Shaping a nanobody against ribosomal protein bL25

Our target is large ribosomal subunit protein bL25: MKNYTFSVNAMYRKKRGTNNSRKIRLKNKFPSVIYGHEPRISIPITLDHDTVFHLQKNKNFYLKNIKIKINLDVYFVKIKNVQWHPFKQKLLHIDFIIINNNTII

Our starting nanobody, numbered sequentially like the target: QVQLQESGGGLVQPGGSLRLSCTASESDATIIHMGWYRQISGKERELVARINFANGKIDYSDSVKGRFTITRDNTKNTVYLQMNSLKRGDTAVYYCNALIIEDDDPEEIWGQGTQVTVSS

The two are predicted to dock like this:
């Protein structure tokens, strides 16, 4: 049963460091965050820039459910906010929010 | 630095019950998931039960499904493992485990281990 339109692999990352964000972007990746609503939680992640840049050319990327895989963990999310470089065609950061649920628990 | 405090365990007869608890110390760390692994003598450490703190997903090993229940205290960084219908094959050292994120790279942390013995 499919309950997402897009699938993206990600990595967990440490929470802090202005230098960390710069290092990530030098490796053609960018930092992002997955937010949970209840309980409130923020999960810092790293995404591959070119993979996400290609996916977001389809406008449904901003509207439909996204599966984020991190090792064996799976999160179903949608985009809450996107930060672009002001002059370059580069993604700087995405805020995702977990879609609950469905469900019964 | 986050540390795990375990309690529970002991000796019980087949068919009996035990409850384990594990509390992560307070910190600014984000806990991604917590749960238990066990090491049966002569075997490798294996997952028993795990709960993801972000989405509530629970994973059980097939060998304990229907008999063990993991729960979380939403107001604390504490998880409980209720072990019912215990069998001699459940005898093992049970380790609390957590995946955390803070200022350093993501890290798995482990408790000291709690012996559970099922014997008549």
């Amino acid at each position: 049963m499919k309950n997402y339109t897009f699938s993206v692999n990600a990595m967990y990352r440490k929470k802090r460091g202005t230098n960390n964000s710069r290092k990530i972007r030098l490796k053609n990746k960018f930092p992002s965050v997955i937010y949970g609503h209840e309980p409130r939680i923020s999960i810092p992640i790293t995404l591959d820039h070119d993979t996400v840049f290609h996916l977001q050319k389809n406008k449904n990327f901003y509207l439909k459910n996204i599966k984020i895989k991190i090792n064996l963990d799976v999160y179903f999310v949608k985009i809450k906010n996107v930060q672009w470089h002001p002059f370059k065609q580069k993604l700087l950061h995405i805020d995702f929010i977990i879609i609950n649920n469905n469900t019964i628990i | 630095q986050v540390q795990l405090q375990e309690s529970g365990g002991g000796l019980v007869q087949p068919g009996g019950s035990l409850r384990l608890s594990c509390t992560a110390s307070e910190s600014d760390a984000t806990i991604i998931h917590m749960g238990w692994y066990r090491q049966i003598s002569g075997k490798e450490r294996e997952l028993v039960a795990r709960i993801n703190f972000a989405n509530g997903k629970i994973d059980y090993s097939d060998s304990v499904k229907g008999r063990f229940t993991i729960t979380r205290d939403n107001t604390k960084n504490t998880v409980y493992l209720q072990m019912n219908s215990l069998k001699r094959g459940d005898t093992a050292v049970y380790y609390c485990n957590a995946l955390i994120i803070e200022d350093d790279d993501p890290e798995e942390i482990w408790g000291q281990g709690t012996q559970v013995t099922v014997s008549s």

Every structure and binding effect here is computed rather than measured.

1. We begin with R50→Y in CDR2 and I101→V in CDR3. The predicted grip of this mutant loosens sharply against the starting design, our current lead. R50 forms a salt bridge with target D73, while I101 rests against target Y12, K14 and P44. Tyrosine removes the charge and valine shortens the side chain, but the mutant cannot be placed reliably, so we cannot tell which matters.

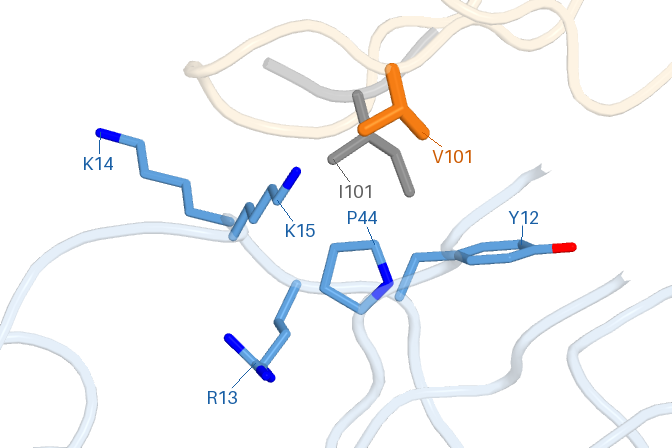
I101→V near target Y12, K14 and P44, with the old side chain gray, the new one orange and target residues blue. Each close-up shows one of several predicted models, with close polar atoms joined by dashes; the description keeps to bonds found in a majority of the models.

2. Now take R50→Y with D105→E in CDR3. The predicted strength of binding shrinks greatly. Y50 trades the D73 salt bridge for a hydrogen bond to the backbone of target L72, and the longer E105 reaches target K14 to pair charges. But the nanobody shifts, and its D28 and T30 lose their hydrogen bonds to target K15, which may outweigh the gains.

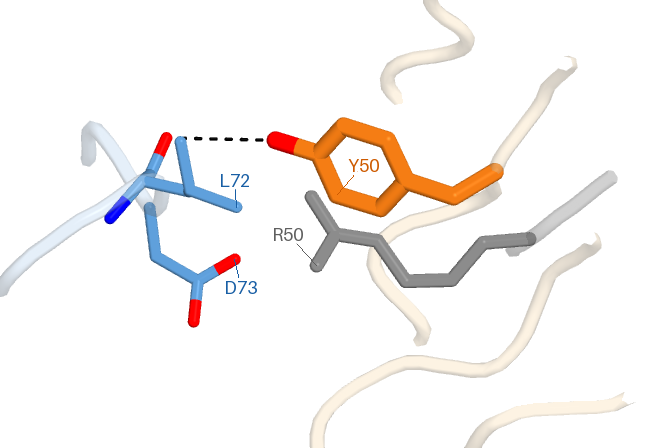
R50→Y beside target L72 and D73.

3. Next come T30→Y in CDR1 and D105→W. For predicted binding, the pair is strongly detrimental. T30 hydrogen-bonds to target K15 and leans on I41, whereas D105 only grazes target K14. Two bulky rings might crowd these spots, though no dependable arrangement emerges to show it.

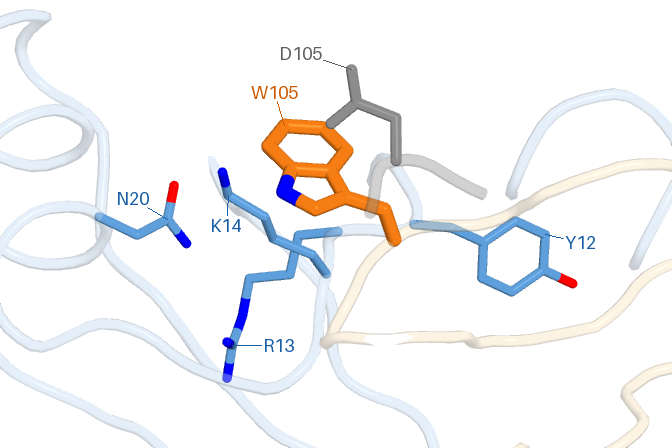
D105→W laid onto the earlier pose, near target Y12, R13 and K14.

4. Here we have I32→E in CDR1 and G56→F in CDR2. The modelled grip loosens greatly. I32 sits against target Y12 and I43, while G56 makes no lasting contact. A charge beside those hydrophobic side chains is a plausible problem, but the mutant's placement is uncertain, and the phenylalanine could contribute.

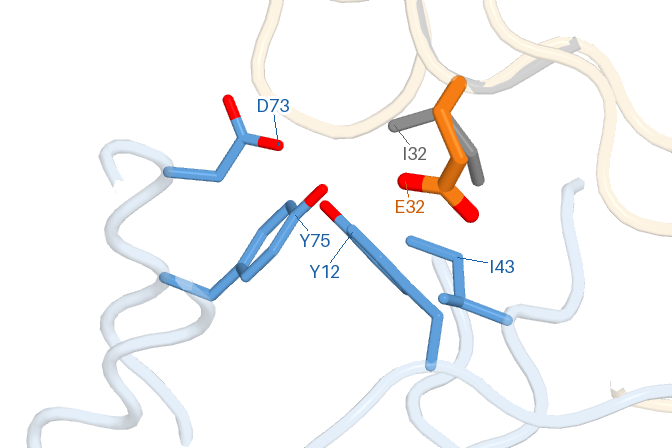
I32→E laid onto the earlier pose, near target Y12, I43, D73 and Y75.

5. We turn to L99→M and I101→V, both in CDR3. The expected strength of binding falls steeply. In the current lead, both residues lie against target Y12. The replacements stay hydrophobic, yet the model finds no trustworthy complex, suggesting that shape matters too.

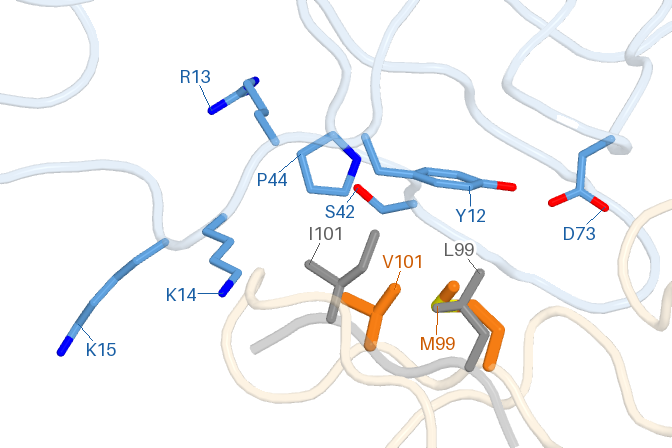
L99→M and I101→V near target Y12, K14 and P44.

6. Now consider D28→L and I32→V in CDR1. For computed binding, they are very harmful. Position 28 loses its backbone hydrogen bond to target K15, and the smaller V32 only skims target Y12 and I43. The nanobody shifts, gaining some contacts but pulling I101 off target Y12 and K14. Thinner packing is one likely cost.

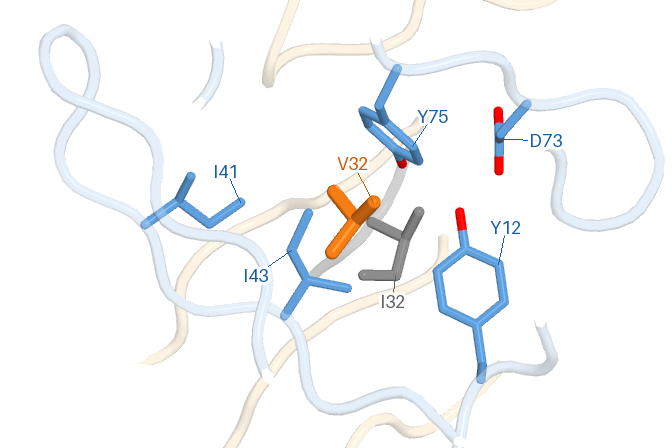
I32→V near target Y12, I41 and I43.

7. This mutant carries I32→L and, in CDR3, D104→Q. Its predicted grip loosens markedly. Yet leucine meets target Y12 and I43 just as isoleucine does, and position 104 only brushes target K14 either way. The contacts do not explain this result.

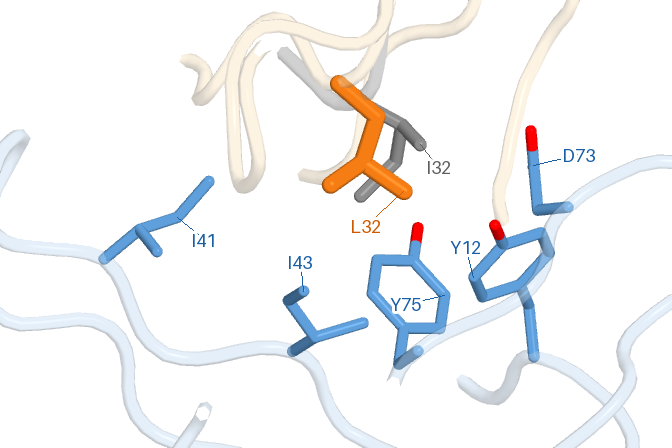
I32→L near target Y12 and I43.

8. Next we pair H33→R in CDR1 with D105→E. The predicted strength of binding grows, and this becomes the current lead. H33 and D105 hardly reach the target, but R33 forms a salt bridge with target D73, and E105 with target K14. Longer charged side chains seem to span these gaps, though we cannot divide the credit. Nanobody N52 and A54 also settle against target Y75, while R50 and D103 give up their salt bridges to target D73 and R16.

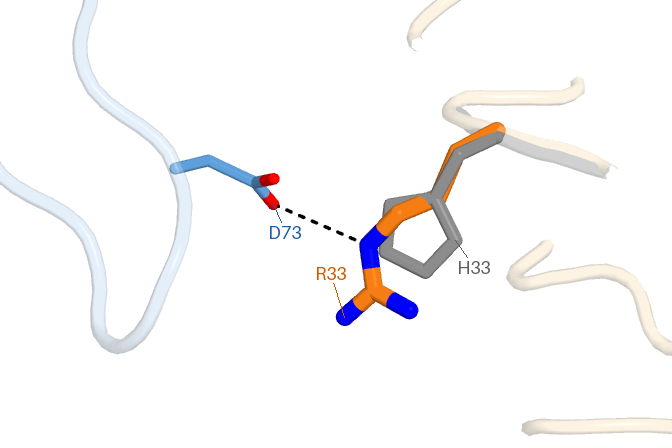
H33→R beside target D73.

9. On that background we try R50→Y and D104→G. For predicted binding, this is highly detrimental. Both positions start with only glancing contacts; now Y50 hydrogen-bonds to the backbone of target L72, and G104 to that of K15. However, D28 and T30 let go of target K15, and I32 leaves target Y12. The new bonds apparently cannot repay those CDR1 losses.

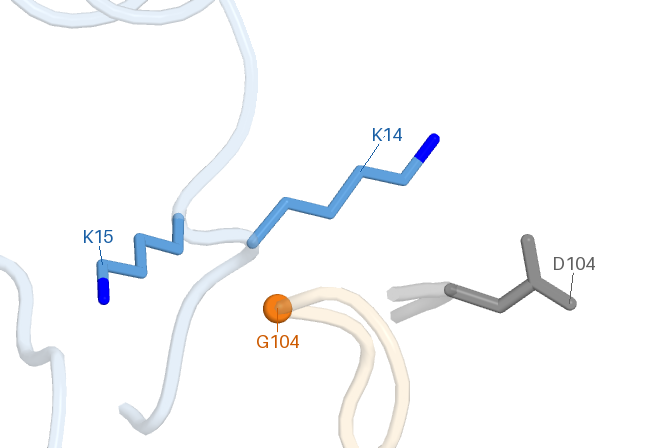
D104→G near target K14 and K15, with the old binder laid onto the new pose.

10. We revisit R50→Y with I101→V, now on the current lead. The computed grip loosens drastically, and no reliable complex emerges. Here R50 scarcely meets target L72, so losing its salt bridge cannot be the explanation. I101 touches target Y12, K14, K15 and P44, which makes shortening it suspect, although tyrosine's bulk could also interfere.

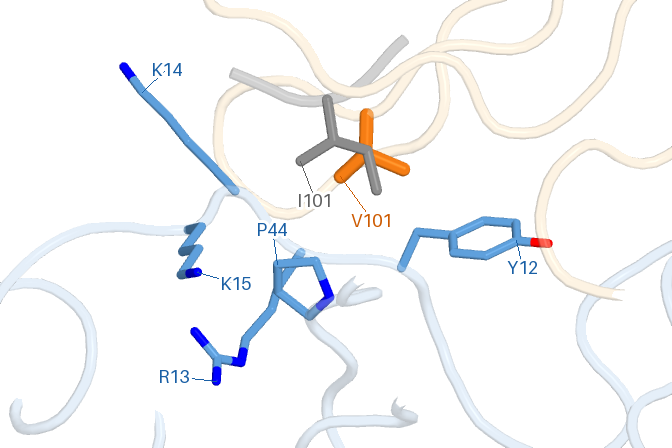
I101→V near target Y12, K14, K15 and P44.

11. Now we move a proline, with T30→P in CDR1 and P106→A in CDR3. The modelled strength of binding grows, giving us a new current lead. P30 keeps the contact with target I41 but loses the hydrogen bond to K15. A106 stays against target Y12 and gains a backbone-to-backbone hydrogen bond with R13, plausibly because alanine has the amide hydrogen that proline lacks. The nanobody also shifts: R50 and N52 engage target D73, while A54 leaves target I41 and Y75. Either replacement could drive the gain.

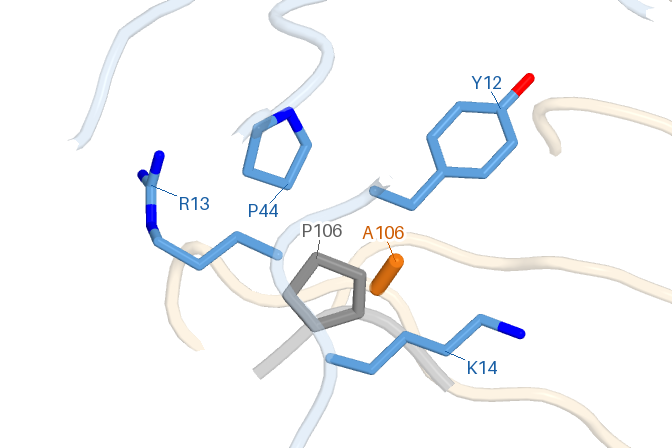
P106→A near target Y12 and R13, with the old binder laid onto the new pose.

12. Next are I101→D and D103→T in CDR3. For expected binding, they are severely detrimental. In the current lead, I101 lies against target I41 and P44, while D103 just grazes target K15. Aspartate probably suits that nonpolar strand surface poorly, but the mutant's position is too uncertain to check.

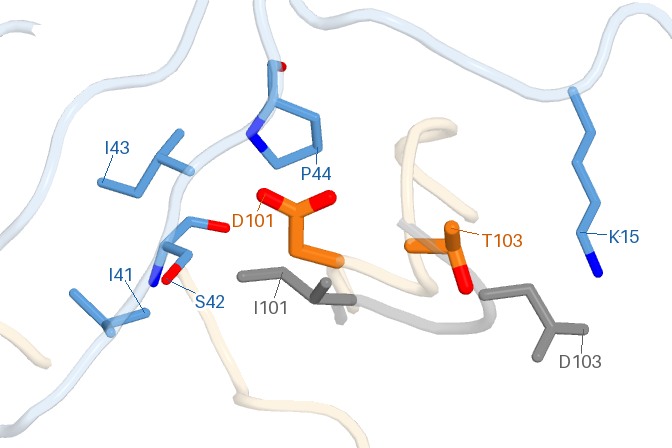
I101→D and D103→T laid onto the earlier pose, near target K15, I41 and P44.

13. Here I101→V comes with E108→Y, also in CDR3. The predicted grip loosens greatly. Valine keeps target P44 but no longer reaches I41, and Y108 lies along target K14, which glutamate only brushed. Nanobody I32 picks up target I41, but R50 loses target L72 and N52 its bond to D73. Extra aromatic contact does not appear to cover these losses.

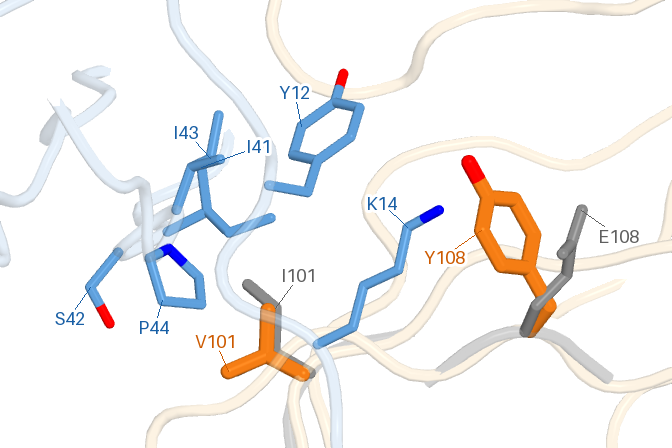
I101→V and E108→Y near target K14, I41 and P44.

14. We come to I32→P and A106→V. The computed strength of binding shrinks sharply. V106 retains the backbone bond to target R13 and adds contact with P44. P32, however, abandons target Y12 and I43, while P30 slips off target I41 and N52 off D73. That pattern points toward a disturbed CDR1, without clearing the valine.

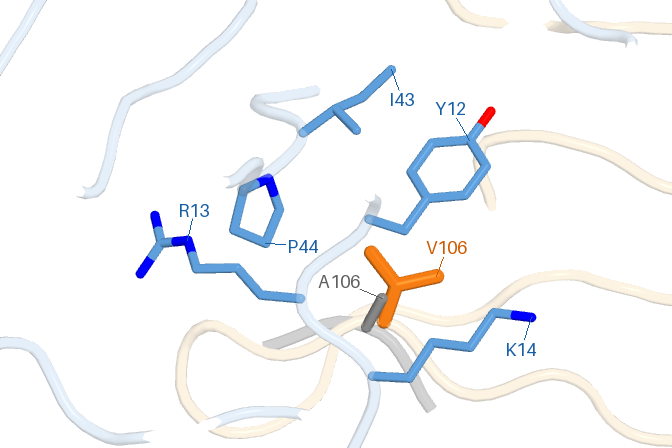
A106→V near target Y12, R13 and P44.

15. Now take A54→V in CDR2 and D59→V at that loop's far end. For predicted binding, the pair is beneficial, and it becomes the current lead. Alanine only skirts target I41, I43 and Y75, whereas V54 nestles against them. V59 likewise meets target L72, which aspartate hardly touched. Although I32 loses target I43, better hydrophobic coverage plausibly explains the gain, with neither valine tested alone.

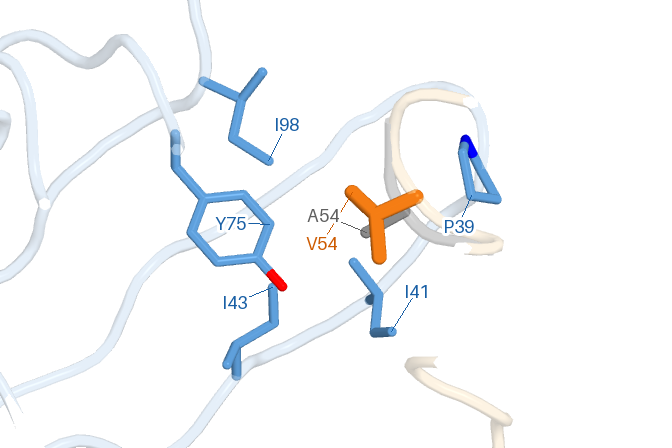
A54→V near target I41, I43 and Y75.

16. The next mutant has R50→S and D103→E. Its predicted grip neither tightens nor loosens appreciably. Serine gives up the salt bridge to target D73 and most contact with L72, and E103 loses the salt bridge D103 now makes with target K15. V59 also leaves target L72, but nanobody R33 and L47 move against it, and A106 meets target Y12. Those salt bridges seem dispensable here, perhaps because other contacts compensate. We keep the current lead.

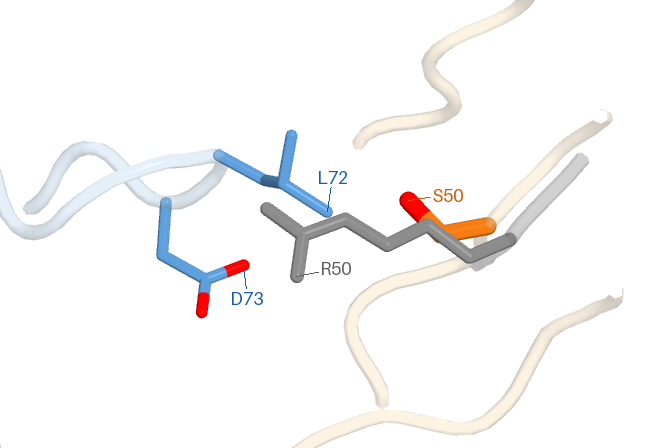
R50→S beside target L72 and D73.

17. Consider R50→L with I101→N. The modelled strength of binding drops heavily. L50 loses the salt bridge to target D73 and only skims L72, where nanobody L47 takes over from V59. N101 keeps target P44 and hydrogen-bonds to S42, but loses I41. Since serine is tolerated at position 50, suspicion falls on position 101, where polar bonds seem a poor exchange for hydrophobic contact.

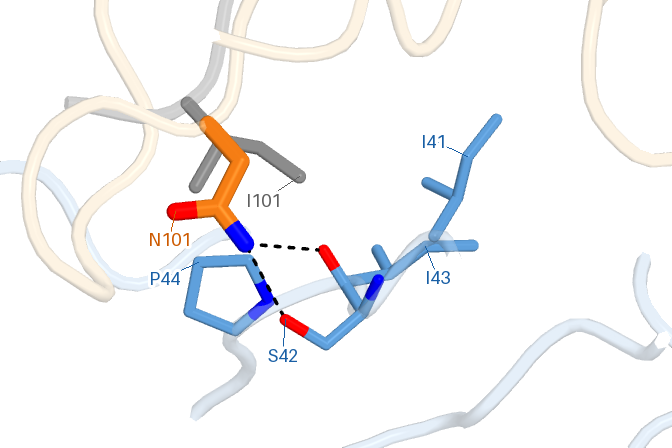
I101→N near target I41, S42 and P44.

18. Now we restore starting residues with E105→D and A106→P. For predicted binding, this is detrimental. Position 105 trades side-chain contact with target K15 for a bond to its backbone and contact with K14. P106 touches target Y12, R13, K14 and P44, but cannot donate the backbone hydrogen bond to R13. That loss may matter, as may CDR2 losing contacts with target I43, L72 and D73, despite a new salt bridge from E107 to target K14.

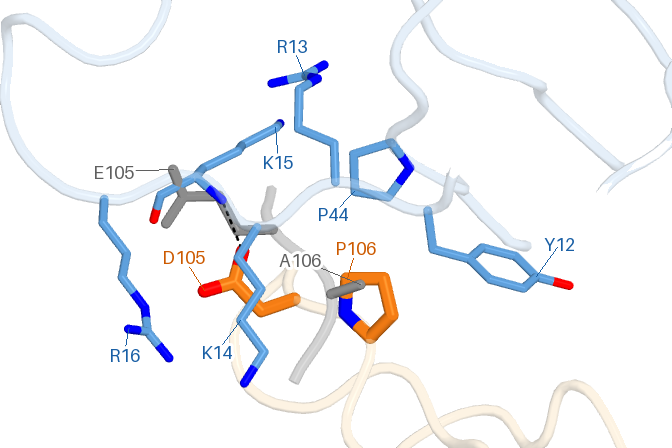
E105→D and A106→P near target Y12, R13, K14 and K15.

19. Here we have L99→E and D103→Q. The expected grip loosens greatly. E99 no longer holds target Y12, and neutral Q103 loses the salt bridge to target K15. The nanobody adopts a different pose altogether. Because mutant 16 tolerates losing that bridge, putting a charge in leucine's place is the likelier cause.

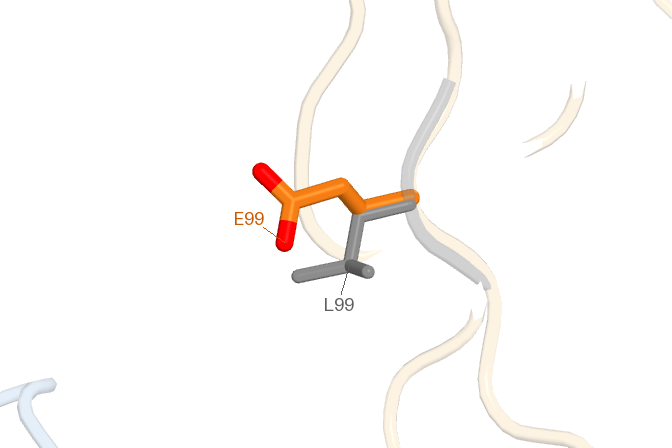
L99→E, with the old binder laid onto the new pose and no target residue close enough to draw.

The best design overall is mutant 15, carrying T30→P, H33→R, A54→V, D59→V, D105→E and P106→A. It is predicted to bind far better than the start, with a confidently modelled interface.

Its sequence is: QVQLQESGGGLVQPGGSLRLSCTASESDAPIIRMGWYRQISGKERELVARINFVNGKIVYSDSVKGRFTITRDNTKNTVYLQMNSLKRGDTAVYYCNALIIEDDEAEEIWGQGTQVTVSS

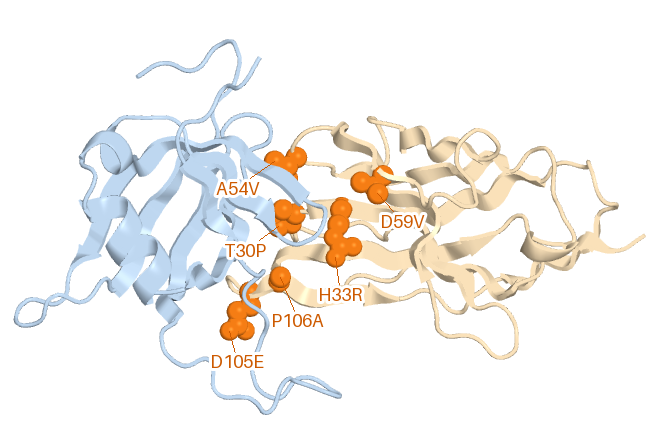
The final complex, with the target pale blue, the nanobody pale orange and side chains that differ from the start as orange spheres.

So what does this target want? The predictions favor well-fitted hydrophobic side chains: nanobody I32 and L99 against target Y12, P30 and I101 against I41, V54 against I41, I43 and Y75, and V59 against L72. Around these, they favor R33 and N52 facing target D73, N55 bonding to the backbone of target V74, and acidic CDR3 residues near target K14 and K15. At position 106, they favor a backbone able to donate a hydrogen bond to target R13.

They disfavor replacing I32, L99 or I101, even conservatively, and putting tyrosine at position 50, although serine is tolerated there. Every mutant carries paired replacements, so these single-position preferences remain inferences. Above all, the predictions discourage gaining a new hydrogen bond at the expense of hydrophobic fit.